The target is an archaeal protein of the ribosomal L7Ae/L30e/S12e/Gadd45 family.

Target sequence: MPKNQIDSVSGEIKKLLKSKRLIIGTQRTLKGLKEGKLQRVYVSSNCPASVRQDIAHYVRIHPVEIVEMEQPNEDVGVLCKKPFLISVLGLLKEGTA

Starting antibody Fv (heavy chain H: and light chain L:, each numbered sequentially; unprefixed residues are the target's): VH: EVQLQESGPSLVKPSQTLSLTCSVTGDLLIIYAWSWIRKFPGNKLEYMGYIRYRDGTYYHPSLKSRISITRDTSKNQYYLQLNSVTTEDTATYYCARTGLDYWGQGTSVTVSS VL: DIVLTQSPATLSVTPGDSVSLSCRASQSIKKYLHWYQQKSHESPRLLIKYSKQRLSGIPSRFSGSGSGTDFTLSINSVETEDFGMYFCQQRFEEPHTFGGGTKLEIK

Predicted complex (target, then binder):
Amino acid sequence: MPKNQIDSVSGEIKKLLKSKRLIIGTQRTLKGLKEGKLQRVYVSSNCPASVRQDIAHYVRIHPVEIVEMEQPNEDVGVLCKKPFLISVLGLLKEGTA
Amino acid sequence: EVQLQESGPSLVKPSQTLSLTCSVTGDLLIIYAWSWIRKFPGNKLEYMGYIRYRDGTYYHPSLKSRISITRDTSKNQYYLQLNSVTTEDTATYYCARTGLDYWGQGTSVTVSS
Amino acid sequence: DIVLTQSPATLSVTPGDSVSLSCRASQSIKKYLHWYQQKSHESPRLLIKYSKQRLSGIPSRFSGSGSGTDFTLSINSVETEDFGMYFCQQRFEEPHTFGGGTKLEIK
């Protein structure tokens, strides 16, 4: 078995990409958060401060876990196999979609 | 403003268990992940591990057999337990949010008979 | 485990001098290199993320550069409050390891 040479969060994201429960992008994730549909939010290491503040506000109304990724938004884009920068991902609650 | 404060004994005997508490104010434990870091004499830093709300814990491989990180969300506190300590565990222990953007003040722990 | 080697171990300077602190990784860590400052009797403070991304509130005299295995923290015109320890950390793969530190001290 190869040793874990990548962080556990990036491995978690790779698995979730297959599940169709992962919302990609800031606007869609904030919408899902406002609607109470998310159980977790992922933020890139360089996620803009204004976006972090918005997320922090909503997650405290009904607590939702924030996961800080090691990757900057460029590398999150690569991780998700998208040609654009991704600062925020959202995980839908079980049974929502 | 997020603030973290370590508490616990400053002196522990070899073979005993080191137990430390981190009290967090200005943020909720269930939202972020929370870490323990230690600094040995000679300025060597070690990232010991962290606890997440839903997906458990991460422990440094060298500590995995003797470390436990737990939490009490009602008190907004999380804890370090390090079993079977030796003098090599003498260090300053810090709690921190996992991004290491907020740190406690640190607590000095000496392991000696 | 990825080993980070910081050099020099100690750097003695006069306020106003400009300095460079080195961190070398035992294998490529891309740009996943972070810099911390620790003053005497204080906790570490995160200065720079991802090789060159200075945190809010960190003076512009601090800058970082490098990728792969060779990284540099530069302090342009050192001020008296800058003296202390500087650590690099890689967060490319677990376990996340620290360098041995560079002590910046007054000459």

All structures and outcomes here come from computed predictions of the interface, not from measurements.

Problem: The starting design is the first template. Its H:R54, in CDR-H2, only grazes R40 and E65. What does the substitution H:R54E do?

Solution: It is predicted to be tolerated, and the template stays. The glutamate makes no lasting contact with the target. The arginine probably contributes too little here for a charge reversal to matter.

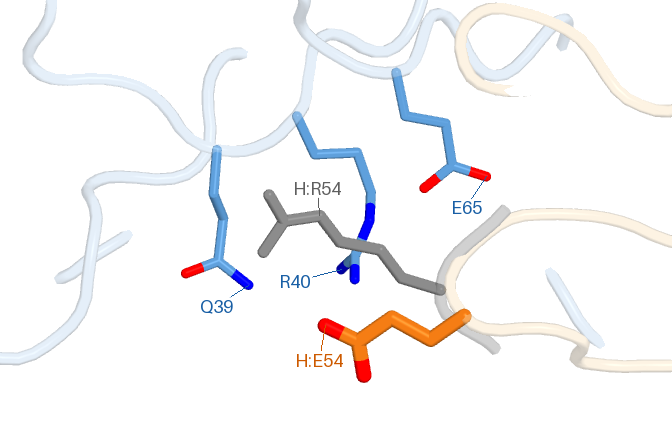
H:R54E near Q39, R40 and E65, with the old side chain in gray, the new one in orange and target residues in blue. In every panel, a dashed line is a polar contact in that particular model; the description keeps to bonds found in a majority of the models.

Problem: A mutant combines H:I31Y, L:R91H and L:E94N. In CDR-H1, H:I31 packs against V59 and I66 and forms a backbone hydrogen bond with I66. In CDR-L3, L:R91 makes a salt bridge with E70, and L:E94 rests on D7. How does the mutant fare?

Solution: Predicted affinity falls sharply, and the mutant is dropped. No reliable binding pose emerges. Tyrosine may crowd the hydrophobic patch, and a shorter, mostly neutral histidine may fail to pair with E70, but no single substitution can be blamed.

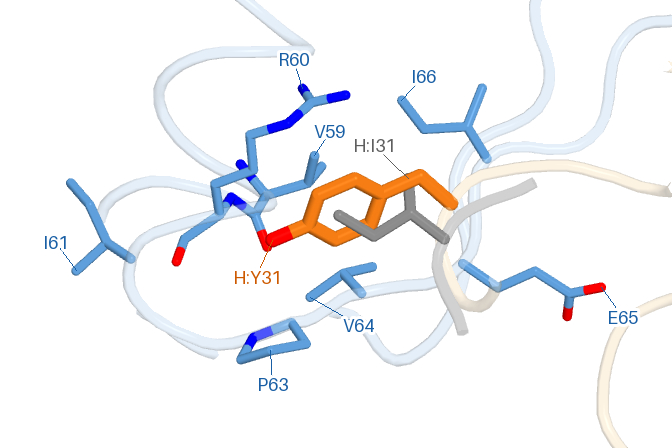
H:I31Y overlaid on the template's pose, near V59, R60, P63 and I66.

Problem: L:E93, in CDR-L3, lies against Q5 and I6 in the target's N-terminal loop. What follows from L:E93W?

Solution: Computed binding goes up, and this mutant becomes the template. The tryptophan covers N4 as well as Q5 and I6, while neighbouring L:F92 gains contact with I6. Farther away, H:I30 meets R60 and H:I31 forms a backbone hydrogen bond to R52. A broad ring likely covers this uncharged stretch better than a carboxylate, which is costly to strip of water.

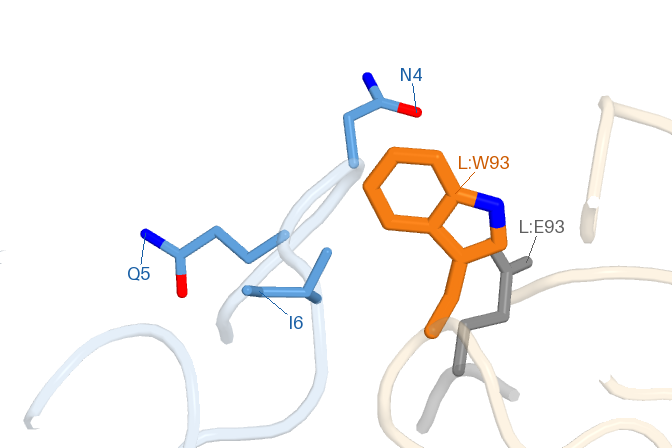
L:E93W beside N4, Q5 and I6.

Problem: In the template, L:K31 of CDR-L1 forms a salt bridge with D75. How does L:K31D compare?

Solution: Predicted affinity is lower, so the lysine stays. The aspartate has no stable partner, and the binder shifts, with CDR-H1 trading contacts at R52 and A56 for V59 and P63. Losing the salt bridge is the likely cause, perhaps compounded by placing an acid near E74 and D75.

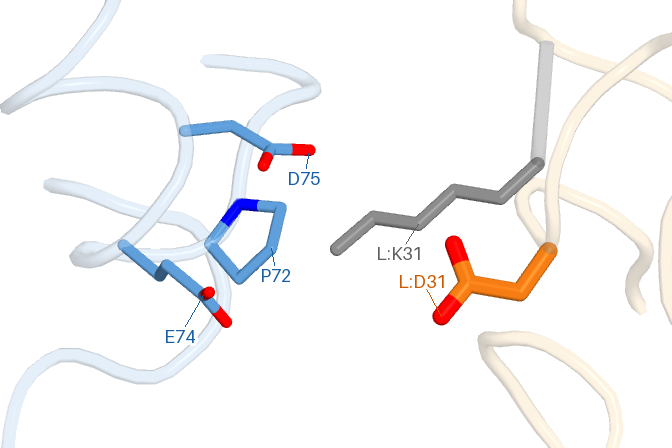
L:K31D near P72, E74 and D75.

Problem: H:Y53, in CDR-H2, packs against V59. What is the effect of removing its hydroxyl with H:Y53F?

Solution: The mutant scores level with the template, which is kept. Phenylalanine still lies against V59, suggesting that this nonpolar contact has no need of the hydroxyl.

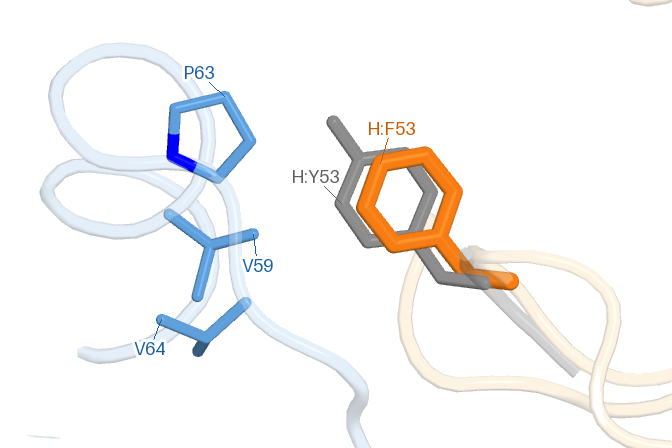
H:Y53F near V59, P63 and V64.

Problem: H:I31 now packs on R52 and bonds to it through the backbone. L:F92 touches I6 and shares a backbone hydrogen bond with D7, while L:W93 covers N4, Q5 and I6. What happens with H:I31V, L:F92Y and L:W93S together?

Solution: The combination is predicted to be tolerated, but is not carried forward. Valine preserves the R52 contacts. Serine touches only I6, and L:E94 leaves D7, but the tyrosine stays on I6 and hydrogen-bonds to the backbone of N4. That bond might offset the missing tryptophan ring, though the effects cannot be separated.

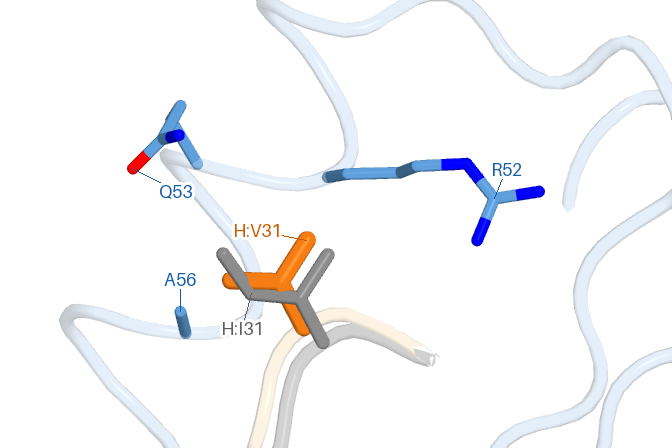
H:I31V near R52, Q53 and A56.

Problem: What does L:F92Y do alone, at the position that touches I6 and bonds to the D7 backbone?

Solution: Computed binding barely moves, and the template is unchanged. Tyrosine keeps the I6 contact, with no hydrogen bond to either D7 or N4. Either aromatic ring seems adequate against the isoleucine.

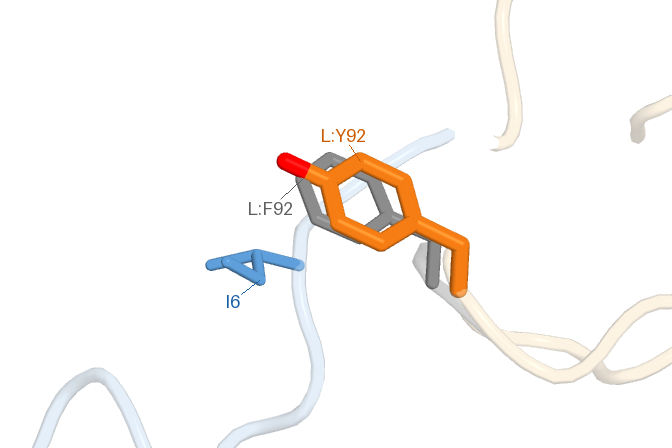
L:F92Y beside I6.

Problem: A mutant carries H:Y53H, L:Y50R and L:R91K. H:Y53 touches V59, and L:R91 pairs with E70. L:Y50, in CDR-L2, packs on P72 and hydrogen-bonds to S45 and the E70 backbone. Where does the mutant stand?

Solution: Predicted affinity is about the same despite a shift in pose, and the template stays. Histidine merely brushes E65. Arginine retains S45 and P72 but loses the backbone bond, while lysine maintains the E70 salt bridge. Both long, basic side chains appear able to do much of their predecessors' work beside this acidic region.

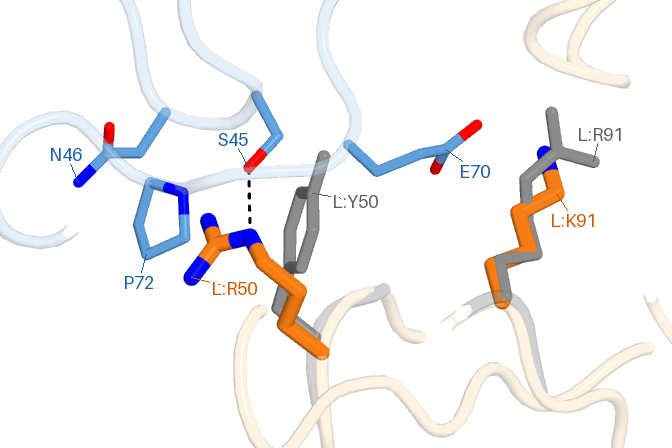
L:Y50R and L:R91K near S45, N46, E70 and P72, with the template overlaid on the mutant's pose.

Problem: H:I30, in CDR-H1, packs against A56 and R60, H:Y53 against V59, and L:F92 against I6. How do H:I30M, H:Y53W and L:F92Y fare together?

Solution: The set is predicted to be advantageous, and all three substitutions enter the template. Methionine keeps A56, tyrosine keeps I6, and tryptophan has no persistent target contact. H:L28 now reaches Q53, and H:I31 gains I66 while giving up its hydrogen bond to R52. A better seating of CDR-H1 against the target's helix may explain the gain. L:F92Y alone was neutral, but neither heavy-chain substitution is tested separately.

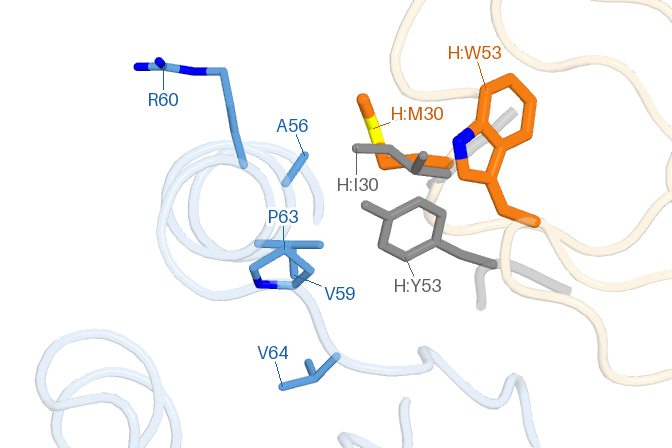
H:I30M and H:Y53W near A56, V59, R60, P63 and V64.

Problem: H:R52, in CDR-H2, lies on V67 and forms a salt bridge with E65. L:Y32, in CDR-L1, packs on E70 and Q71 and hydrogen-bonds to D75. L:Y50 engages S45, E70 and P72. What results from H:R52K, L:Y32N and L:Y50D?

Solution: The mutant scores far below the template and is discarded. It cannot be placed on the target with confidence. Small polar residues probably fail to replace the tyrosines' packing, and the aspartate adds negative charge near E70 and D75. The lysine's share of the loss is unknown.

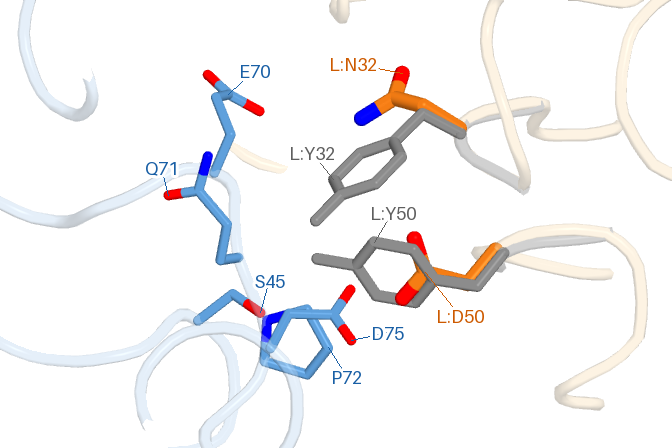
L:Y32N and L:Y50D overlaid on the template's pose, near S45, E70, Q71, P72 and D75.

Problem: In the current template, L:W93 rests on N4 and Q5. What is the effect of L:W93S by itself?

Solution: Predicted affinity falls, and the tryptophan is retained. Serine only skims Q5 and I6, and H:L28 loses Q53. The small side chain probably leaves the loop poorly covered. The same substitution was tolerated alongside H:I31V and L:F92Y in an earlier template, so its cost appears to depend on context.

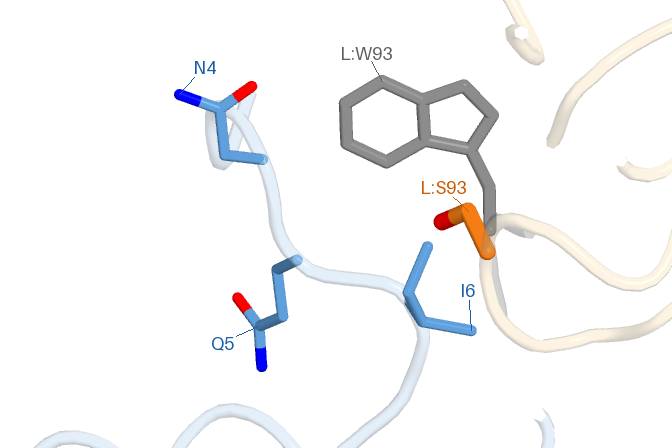
L:W93S beside N4, Q5 and I6.

Problem: L:K30, in CDR-L1, paired with D75 in the starting design but has no regular partner in this template. What does L:K30R do?

Solution: It is predicted to be tolerated and is not adopted. Arginine also stays clear of the target, so exchanging one positive charge for another probably alters little.

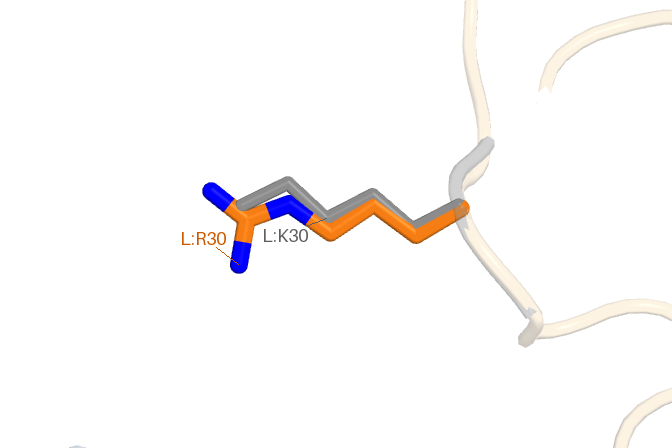
L:K30R, with no target residue close enough to draw.

Problem: H:D101, in CDR-H3, makes no sustained contact with the target. How does H:D101Q compare?

Solution: Computed binding goes down steeply, and the aspartate stays. Glutamine does not engage the target either, yet H:L28 loses Q53 and H:M30 moves from A56 to V59. These contacts do not explain so large a drop. The aspartate may support the antibody's own loop structure.

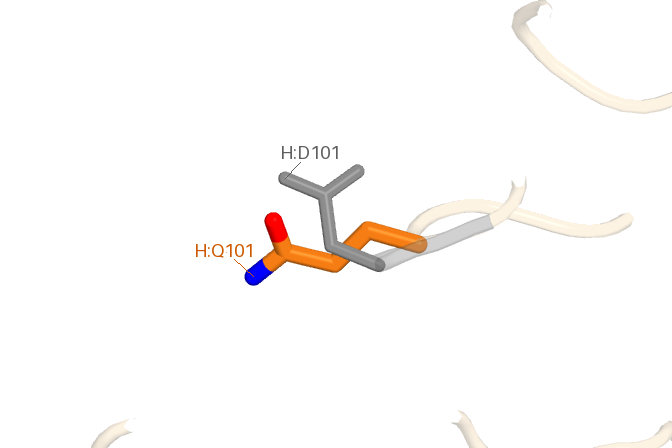
H:D101Q, with no target residue close enough to draw.

Problem: H:I31 packs on R52, A56 and I66, H:G99 in CDR-H3 has no consistent contact, and L:W93 lies on N4 and Q5. What comes of combining H:I31V, H:G99N and L:W93S?

Solution: Predicted affinity is lower, leaving the template in place. Valine holds only R52, asparagine grazes E68, and serine scarcely reaches N4. H:L28 again loses Q53. Since L:W93S alone lowers predicted affinity in this template, it could account for the decline without the other two.

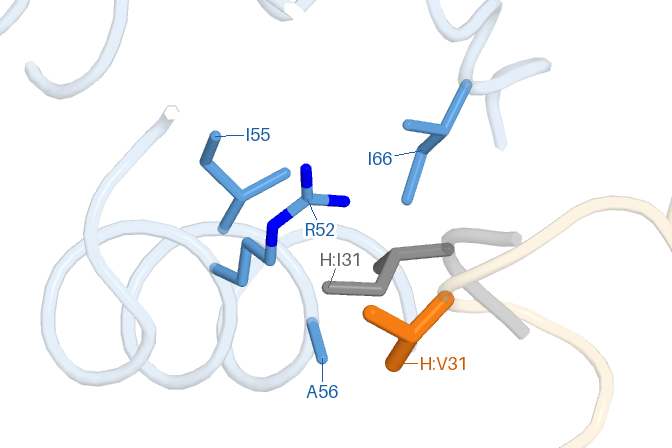
H:I31V near R52, I55, A56 and I66.

Problem: L:K31 still forms its salt bridge with D75. What happens with the small, uncharged replacement L:K31A?

Solution: It is predicted to be damaging, and the lysine is kept. Alanine does not reach the target, and the pose shifts, taking CDR-H1 off R52, Q53 and A56. Both alanine and aspartate score below lysine, which points to the lost salt bridge as the shared cause.

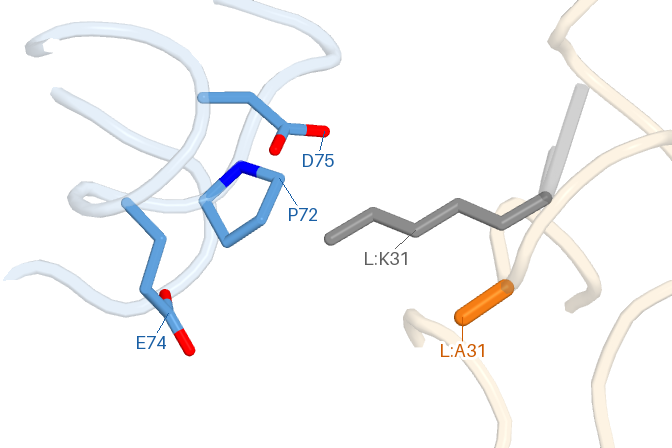
L:K31A near P72, E74 and D75.

Problem: L:H96, in CDR-L3, packs against E70. How does L:H96K fare?

Solution: Predicted affinity holds steady, and the template stays. Lysine replaces the packing with a salt bridge to E70. The new pairing may add little because L:R91 already complements that charge.

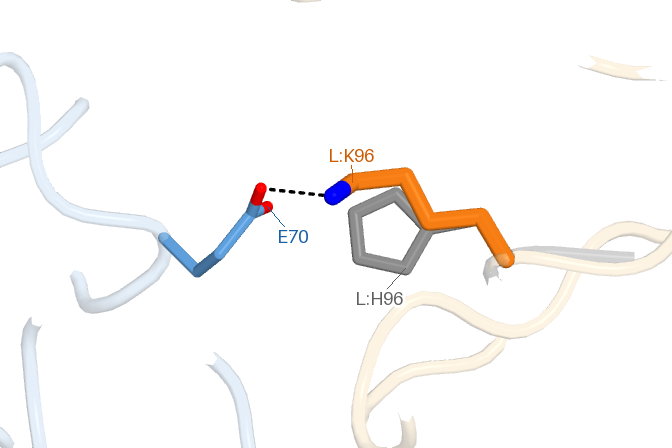
L:H96K beside E70.

The best design is the template carrying H:I30M, H:Y53W, L:F92Y and L:E93W. It has a confidently modelled interface and higher predicted affinity than the start.

Final sequence: VH: EVQLQESGPSLVKPSQTLSLTCSVTGDLLMIYAWSWIRKFPGNKLEYMGYIRWRDGTYYHPSLKSRISITRDTSKNQYYLQLNSVTTEDTATYYCARTGLDYWGQGTSVTVSS VL: DIVLTQSPATLSVTPGDSVSLSCRASQSIKKYLHWYQQKSHESPRLLIKYSKQRLSGIPSRFSGSGSGTDFTLSINSVETEDFGMYFCQQRYWEPHTFGGGTKLEIK

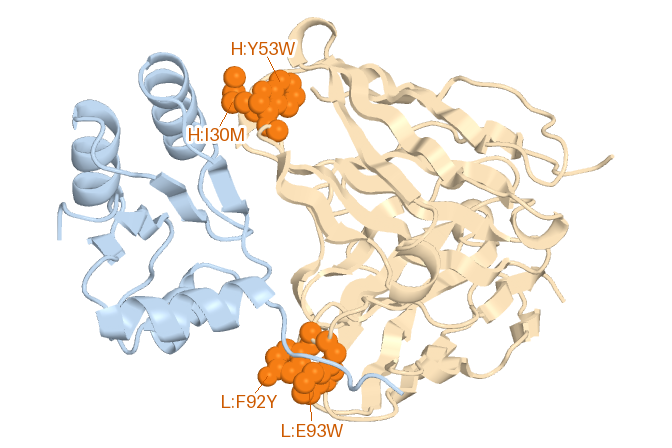
The whole final complex, with the target in pale blue, the binder in pale orange and side chains that differ from the start as orange spheres.

The predictions favor a binder that meets the target's acidic residues with positive charge. The clearest case is L:K31 opposite D75, where alanine and aspartate both cost predicted affinity. H:R52 pairs with E65 and L:R91 with E70, and lysine appears acceptable at L:91 and L:96. Around S45, E70, Q71 and P72, the models favor large side chains that both pack and hydrogen-bond, such as L:Y32 and L:Y50, with arginine a possible alternative at L:50.

At the N-terminal loop, the predictions favor aromatic cover: tryptophan at L:93 over N4 and Q5, and phenylalanine or tyrosine at L:92 against I6. The surface formed by R52, Q53, A56 and I66 is met by the nonpolar H:L28, H:M30 and H:I31. H:53, H:54 and L:30 look more permissive.

The predictions argue against removing the charge at L:31, shrinking L:W93 in the final design, or changing H:D101 to glutamine, even though it makes no steady target contact. They also disfavor H:I31Y with L:R91H and L:E94N, and H:R52K with L:Y32N and L:Y50D, although those substitutions are judged only as groups.